# Reading a Helical Binder's Interface with the Subtilisin-like Protease SBT5.4 Inhibitor I9 Domain

The target is the Inhibitor I9 domain of the subtilisin-like protease SBT5.4 from *Arabidopsis thaliana*.

Target sequence: SYIVYLGSHAHLPQISSAHLDGVAHSHRTFLASFVGSHENAKEAIFYSYKRHINGFAAILDENEAAEIAKHPDVVSVFPNKGRKLH

Starting design, the first reference: SEEIEREFYREFLEQYKGKIMTPSQKVSAGLLIILKFAAARGVSPEEIDRILDRASIYLKAFLERAKDVETLTPEEFVRIFKEVVAEEKAKENQ

The two are predicted to dock like this:
């Protein structure tokens, strides 16, 4: 899986709960163009970062991650390995 | 935790060597490093959000300290951020 980092919200002192819900929808819409459909995007995203950063975690293959990384709004795309620290 | 903090500062200085950015840009850069460290160590995306909740106290204090600063070198960010963290920890111990 991968984390897609879209930037920081550090300067947003107050964000409404309706705005935060809209951010999660925007993540699905953004990803839909890369994974073929809104339904595919909904299934791929398993976490949306909303309060402190703009970004999401999704199950993607290497080709999809590489294409997403080229988008001008994307700061970085990197693997989320899900392993314990040793 | 001091070893993790040292590793964060070392990585920030290496990745952003020679990069002069606004305070807000430096915060975004630091958040990216935190995300990458957590992801590489297997911290769940949900637990990352909790780490960010705790870090937000230090980040807000940093932005207040740097509110009159147009740009920072990576070394200036690290120096100021270390001061902010130390001050916030001292408040907790008083």
């Amino acid at each position: 899986s991968y984390i897609v980092y879209l930037g920081s919200h550090a300067h947003l002192p107050q964000i409404s709960s309706a705005h935060l819900d809209g951010v999660a929808h925007s993540h699905r819409t953004f990803l839909a163009s890369f994974v073929g459909s809104h339904e595919n995007a909904k299934e791929a995203i398993f976490y949306s970062y909303k309060r402190h950063i703009n970004g999401f975690a999704a199950i993607l293959d290497e080709n999809e991650a590489a294409e997403i990384a080229k988008h001008p709004d994307v700061v970085s795309v990197f693997p989320n390995k899900g392993r314990k620290l040793h | 935790s001091e070893e993790i903090e040292r590793e964060f500062y070392r990585e920030f200085l290496e990745q952003y060597k020679g990069k002069i950015m606004t305070p807000s840009q430096k915060v975004s850069a630091g958040l990216l490093i935190i995300l990458k460290f957590a992801a590489a160590r297997g911290v769940s995306p949900e637990e990352i959000d909790r780490i960010l909740d705790r870090a937000s106290i230090y980040l807000k204090a940093f932005l207040e300290r740097a509110k009159d600063v147009e740009t920072l070198t990576p070394e200036e960010f690290v120096r100021i951020f270390k001061e902010v963290v130390a001050e916030e920890k001292a408040k907790e111990n008083q």

All structures and binding changes described here are computed; none has been measured in a lab.

## Helix 2, helix 3 and the loop between them

Q: True or false: compared with the reference, R to Q at position 41 changes predicted binding to the target very little.

A: True; predicted binding hardly moves, and the reference stays as it is. The binder's R41 sits near the end of helix 2 and holds no lasting contact with the target. Q41 holds none either. Removing a positive charge here probably matters little because the side chain isn't engaged with anything on the target.

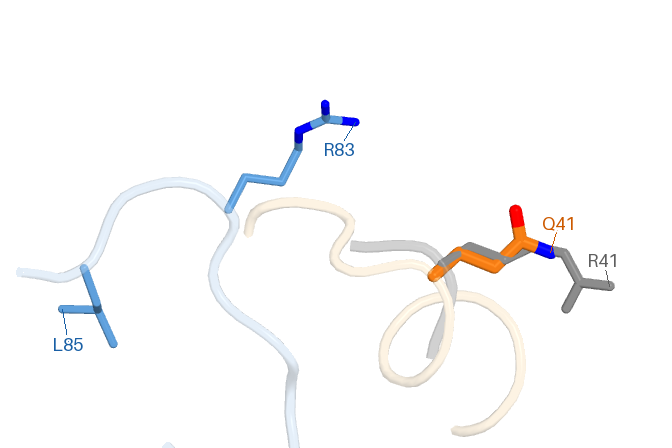
Close-up of R to Q at position 41, with the old side chain in gray, the new one in orange and target residues R83 and L85 in blue. Dashes in these pictures mark polar contacts in a single prediction; the text counts only contacts that most of the models share.

Q: What happens to predicted binding in the variant that combines L to I at position 32 with D to E at position 53?

A: It likely stays put, so neither swap is carried forward. In helix 2, L32 lies against the target's Y5, S76 and F78; I32 keeps the first two and loses F78. In helix 3, D53 forms a salt bridge with the target's R51 and a hydrogen bond to H52, whereas E53 only rests against H52. The binder's D49 also loses its packing on Y49. Both swaps preserve the general character of the side chain, one greasy and one acidic, which may be why the pair is tolerated. The separate effects remain unknown.

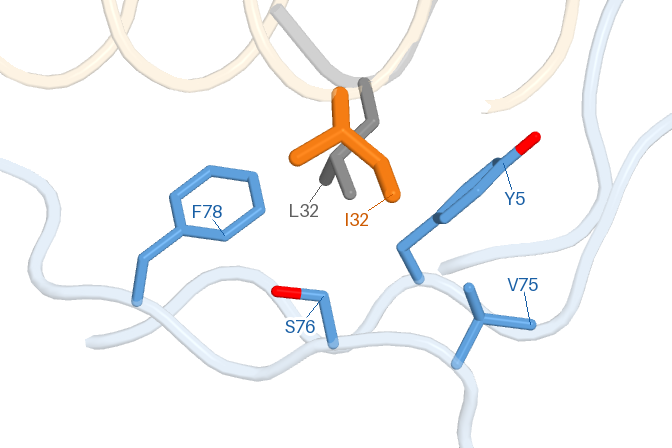
Close-up of L to I at position 32, with target residues Y5, V75, S76 and F78.

Q: True or false: with E to Q at position 46, the binder is no longer predicted to bind the target as well as the reference.

A: False; it is predicted to bind just as well, though no better, and the reference is unchanged. E46, in helix 3, lies against the target's Y47, and Q46 does the same. The two side chains are similar in size, so the contact survives the loss of charge. That suggests the negative charge itself contributes little here.

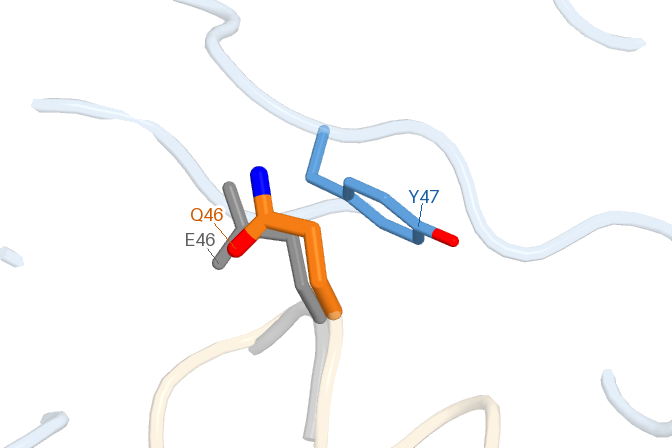
Close-up of E to Q at position 46, with target residue Y47.

Q: I would be grateful to learn whether the V to D variant at position 43 is expected to keep, gain or lose binding to the target.

A: It is likely to keep it, and the reference stands. V43 belongs to the loop joining helices 2 and 3, where it makes only a marginal contact with the target's N80. D43 makes no lasting contact, and the binder's D49 stops packing on Y49. With so little resting on the original side chain, there is probably little for the swap to disturb.

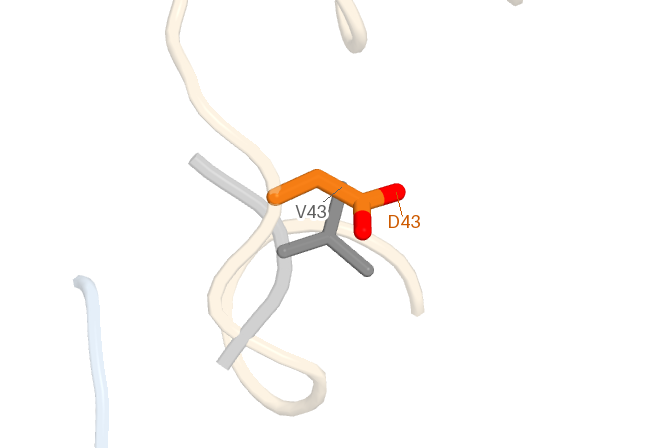
Close-up of V to D at position 43; no target residue is close enough to be drawn.

## The greasy strand face and the H52 loop

Q: Suppose F replaced L at position 35. Would this binder be predicted to become a poorer binder of the target?

A: No, about as good as before by prediction, so L35 stays in the reference. This helix 2 residue packs on the target's Y5, I53 and F78. The larger, aromatic F35 keeps all three and adds I3 and Y49. Elsewhere, though, the binder's D49 loses Y49 and L52 loses I53. The new contacts may be offset by those losses, leaving no predicted net gain.

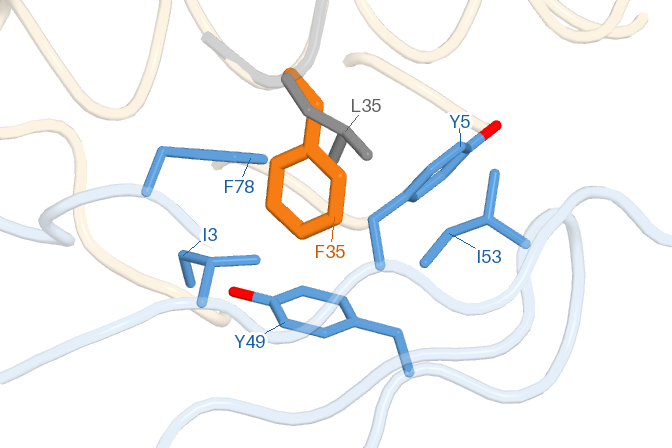
Close-up of L to F at position 35, with target residues I3, Y5, Y49, I53 and F78.

Q: True or false: compared with the reference, L to E at position 52 changes predicted binding to the target very little.

A: False; predicted binding deteriorates, and the swap is dropped. L52, in helix 3, packs on the target's H52 and I53. E52 gives up that packing and instead forms a hydrogen bond to the backbone of H52. P45, E46 and D49 in the binder each lose a contact too, while L31 gains one with Y5. A likely reason is that one polar contact does not repay the loss of a greasy side chain beside I53.

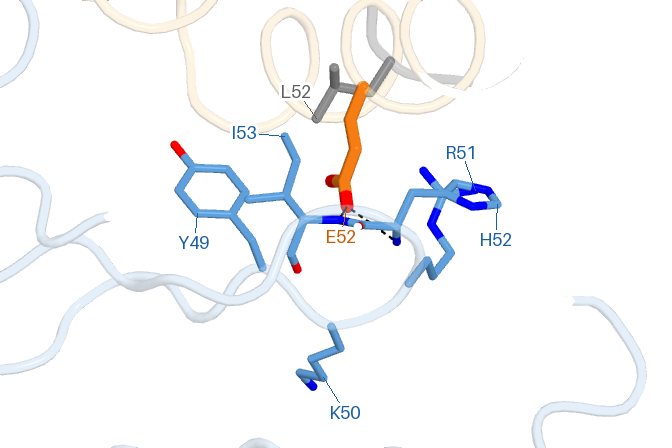
Close-up of L to E at position 52, with target residues Y49, K50, R51, H52 and I53.

Q: What happens to predicted binding in the E to A variant at position 46?

A: It likely stays put, and E46 remains in the reference. E46 packs on the target's Y47; the much shorter A46 keeps only a faint touch. Together with the earlier Q46 variant, this suggests that neither the charge nor the length of this side chain counts for much in the prediction.

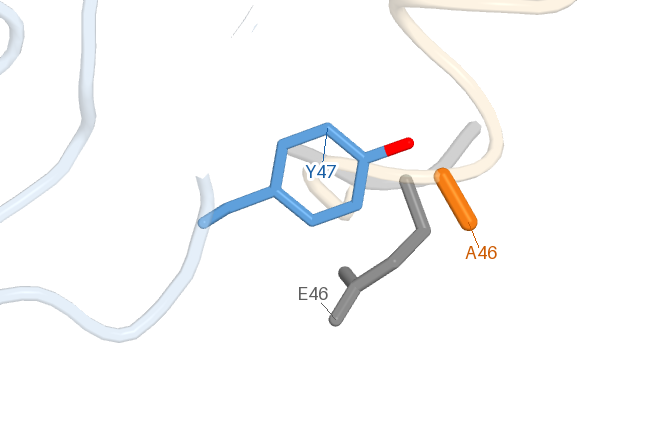
Close-up of E to A at position 46, with target residue Y47.

Q: True or false: with L to K at position 31, the binder is no longer predicted to bind the target as well as the reference.

A: False; it is predicted to bind better, and K31 enters the reference. In helix 2, L31 packs on the target's I53. K31 keeps that packing and adds hydrogen bonds to S8 and to the backbone of H52, although D49 elsewhere loses its packing on Y49. Lysine probably suits this spot because its long carbon chain can lie on a greasy residue while its charged end meets polar partners.

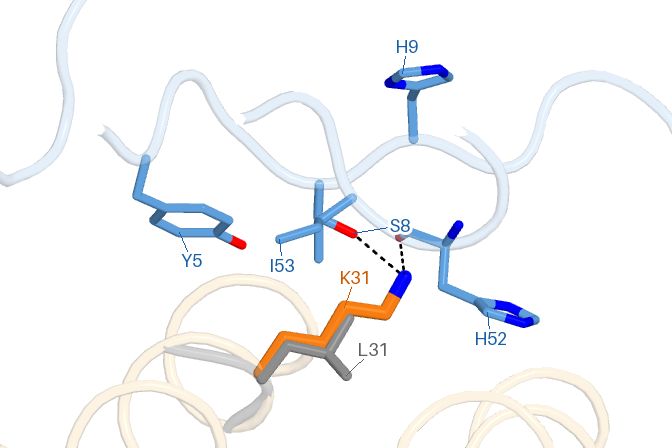
Close-up of L to K at position 31, with target residues Y5, S8, H9, H52 and I53.

## Helix 2, helix 3 and a more distant loop

Q: I would be grateful to learn whether the variant with K to A at position 31 and I to E at position 48 is expected to keep, gain or lose binding to the target.

A: It is likely to lose binding, and by a large margin; the reference keeps K31 and I48. Beforehand, K31 bonds to the target's S8 and H52 and packs on I53, while I48 in helix 3 packs on Y49. Afterward, neither new residue can be placed reliably against the target, so there are no contacts to interpret. The swaps remove a polar anchor and put a charge where a greasy side chain sat. Either could be responsible, and this variant cannot separate them.

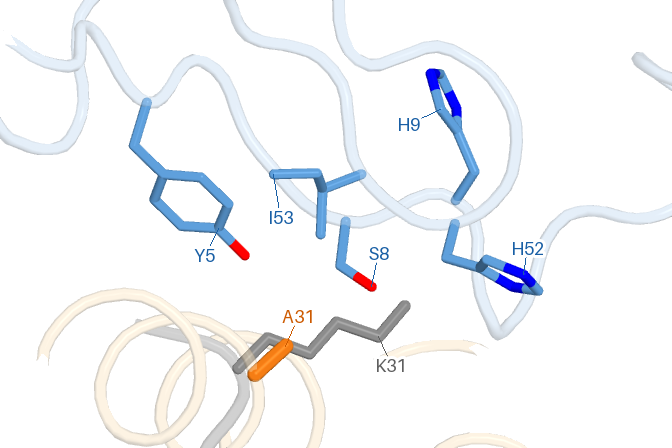
Close-up of K to A at position 31, with target residues Y5, S8, H9, H52 and I53.

Q: Suppose K replaced E at position 70. Would this binder be predicted to become a poorer binder of the target?

A: No, about as good as before by prediction; the reference does not change. E70 sits in a loop beyond helix 3 and has no lasting contact with the target, and nor does K70. Even a full reversal of charge seems to go unnoticed at a position this detached from the interface.

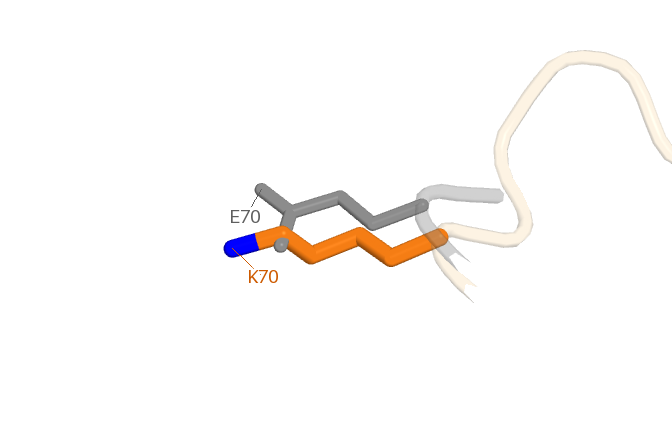
Close-up of E to K at position 70; no target residue is close enough to be drawn.

Q: True or false: compared with the reference, S to W at position 28 changes predicted binding to the target very little.

A: False; predicted binding deteriorates, and S28 is retained. In helix 2, S28 hydrogen-bonds to the target's Y5 through both its side chain and its backbone. W28 loses both bonds and only grazes Y5 and S8. The binder's L32 also loses S76 and F78, although L35 and P45 pick up new contacts. The likely problem is bulk: a large aromatic ring takes the place of a small side chain without packing well itself.

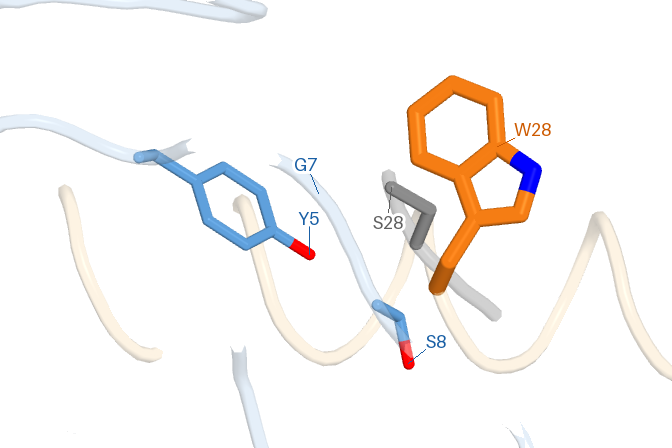
Close-up of S to W at position 28, with target residues Y5, G7 and S8.

Q: What happens to predicted binding in the L to E variant at position 35?

A: It likely goes down, and steeply, so L35 stays. L35 packs on the target's Y5, I53 and F78, whereas E35 has no reliable placement at the interface. Putting a negative charge among these largely greasy neighbors is the probable cause. The earlier F35, which is bulky but uncharged, was predicted to be tolerated.

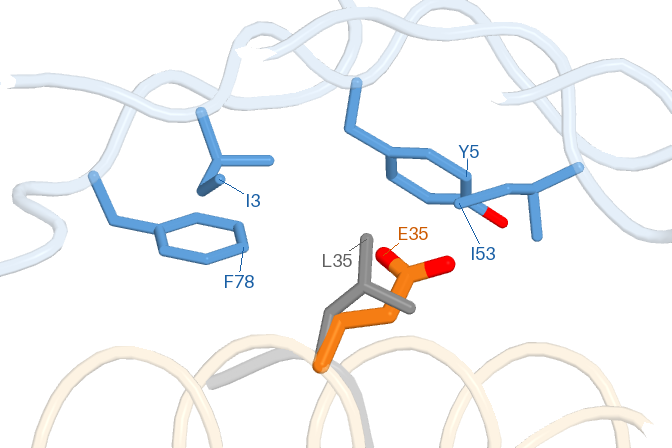
Close-up of L to E at position 35, with target residues I3, Y5, I53 and F78.

## Along helix 2 and into the start of helix 3

Q: True or false: with I to H at position 33, the binder is no longer predicted to bind the target as well as the reference.

A: False; it is predicted to bind better, and H33 joins the reference. Yet neither I33 nor H33, in helix 2, has a lasting contact with the target. Nearby, L35 gains packing on I3 and Y49, while S28 loses its hydrogen bonds to Y5 and K31 loses its bond to S8. These mixed changes do not explain the predicted gain.

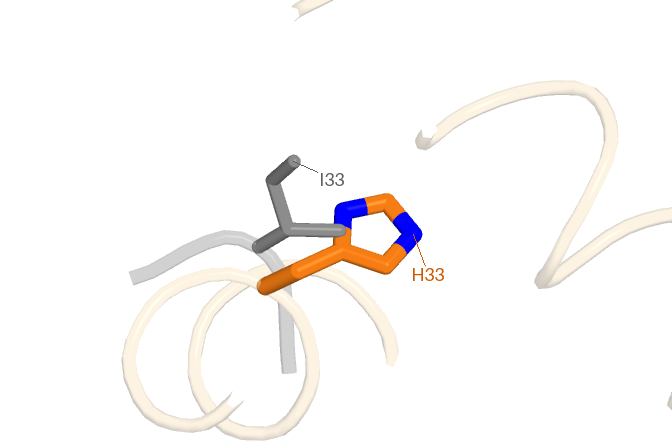
Close-up of I to H at position 33; no target residue is close enough to be drawn.

Q: I would be grateful to learn whether the A to G variant at position 40 is expected to keep, gain or lose binding to the target.

A: It is likely to keep it, so A40 remains. Near the end of helix 2, A40 and G40 alike make only a slight contact with the target's K81. Around them, A39, V43 and P45 gain contacts, while I48 loses Y49 and D53 loses H52. The swap removes very little side chain, which fits a flat prediction.

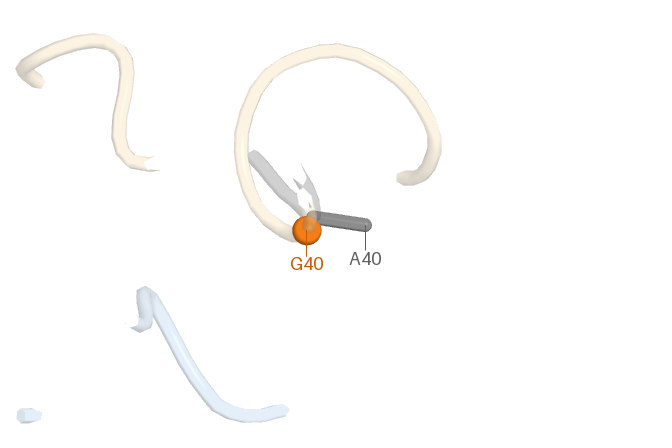
Close-up of A to G at position 40; no target residue is close enough to be drawn.

Q: Suppose V replaced P at position 45. Would this binder be predicted to become a poorer binder of the target?

A: No, a better one by prediction, and V45 enters the reference. At the start of helix 3, P45 packs on the target's F46 and Y47. V45, also compact and greasy, keeps both and shows a backbone hydrogen bond to Y49. L32, A39 and S56 gain contacts as well. The starting design has the same backbone bond with proline, so that bond alone is not a convincing explanation.

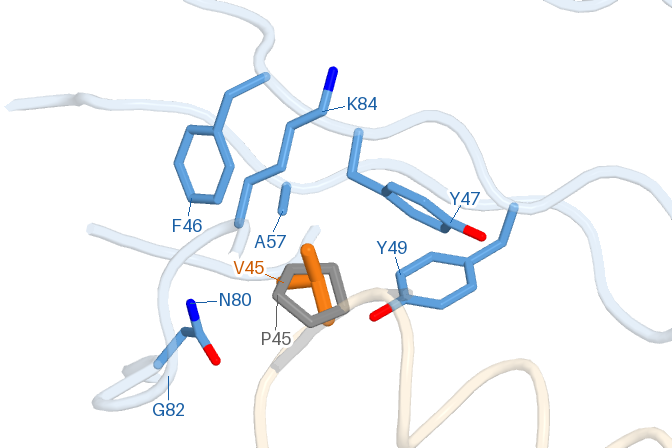
Close-up of P to V at position 45, with target residues F46, Y47, Y49, A57, N80, G82 and K84.

Q: True or false: compared with the reference, K to L at position 31 changes predicted binding to the target very little.

A: False; predicted binding deteriorates, and K31 stays. L31 still packs on the target's I53 but loses the hydrogen bonds to S8 and to the backbone of H52. This mirrors the earlier L to K swap, and suggests that the polar reach of lysine matters here in addition to its greasy contact.

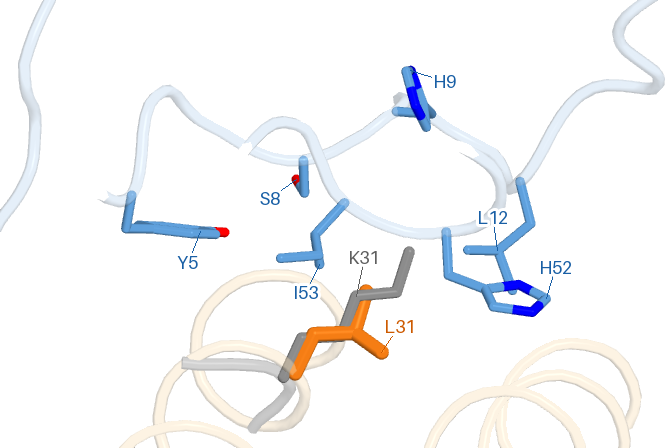
Close-up of K to L at position 31, with target residues Y5, S8, H9, L12, H52 and I53.

Q: What happens to predicted binding in the variant with L to M at position 35 and V to P at position 45?

A: It likely goes up, and both swaps enter the reference. M35 keeps the target's Y5, Y49, I53 and F78 but gives up I3. P45 retains F46, Y47 and the backbone bond to Y49, and adds A57 and N80. V43 and D53 gain backbone hydrogen bonds, while I48 and S56 lose contacts. Both new side chains remain greasy, which suits their surroundings, but the predicted gain belongs to the pair and cannot be assigned to either one.

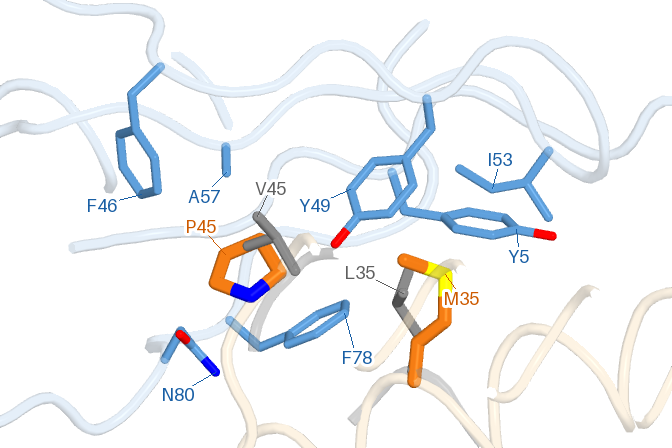
Close-up of V to P at position 45 and L to M at position 35, with target residues Y5, F46, Y49, I53, A57, F78 and N80.

This last variant is the best design overall, and is predicted to bind far better than the starting design. It differs from the start at three positions, K31, H33 and M35; position 45 is proline again.

Final design: SEEIEREFYREFLEQYKGKIMTPSQKVSAGKLHIMKFAAARGVSPEEIDRILDRASIYLKAFLERAKDVETLTPEEFVRIFKEVVAEEKAKENQ

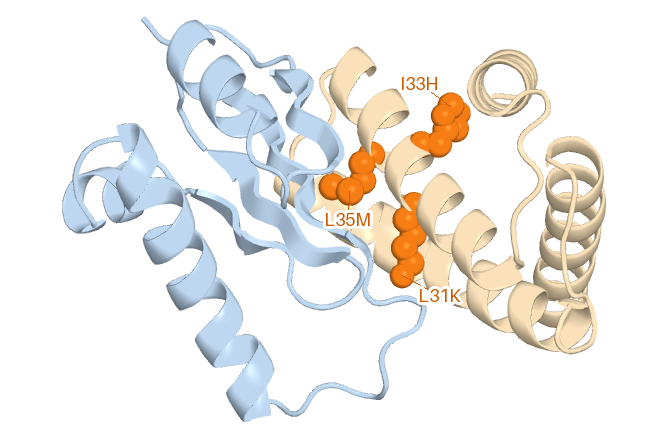
The whole final complex, with the target in pale blue, the binder in pale orange, and the side chains that differ from the start as orange spheres.

## What this target wants from a binder

The predictions favor a greasy ridge on helix 2 facing the target's Y5, Y49, I53 and F78. Position 35 is central: L, F and M all appear in well-ranked designs, while E is predicted to be severely damaging. M35 arrives together with P45, so its own merit is unproven. L32 supports the same surface; I32 was tried only alongside another swap.

Beside this ridge, position 31 favors lysine, which pairs packing on I53 with a hydrogen bond to the H52 backbone. Leucine is predicted to be weaker there in both directions of the swap. Position 28 favors a small serine over a bulky tryptophan.

On helix 3, position 52 favors leucine over glutamate, and position 45 suits a compact greasy residue, with no settled choice between proline and valine. D49 and D53 face the target's R51 with opposite charge in the final model, a sensible match that no single swap tests. Keeping I48 greasy is prudent, but its only test was combined with the loss of K31.

Positions 40, 41, 43, 46 and 70 look forgiving for the swaps tried. H33 is predicted to help for reasons the contacts do not reveal. Above all, the predictions advise against placing an acidic side chain in the greasy contacts at positions 35 and 52, or giving up K31's polar reach.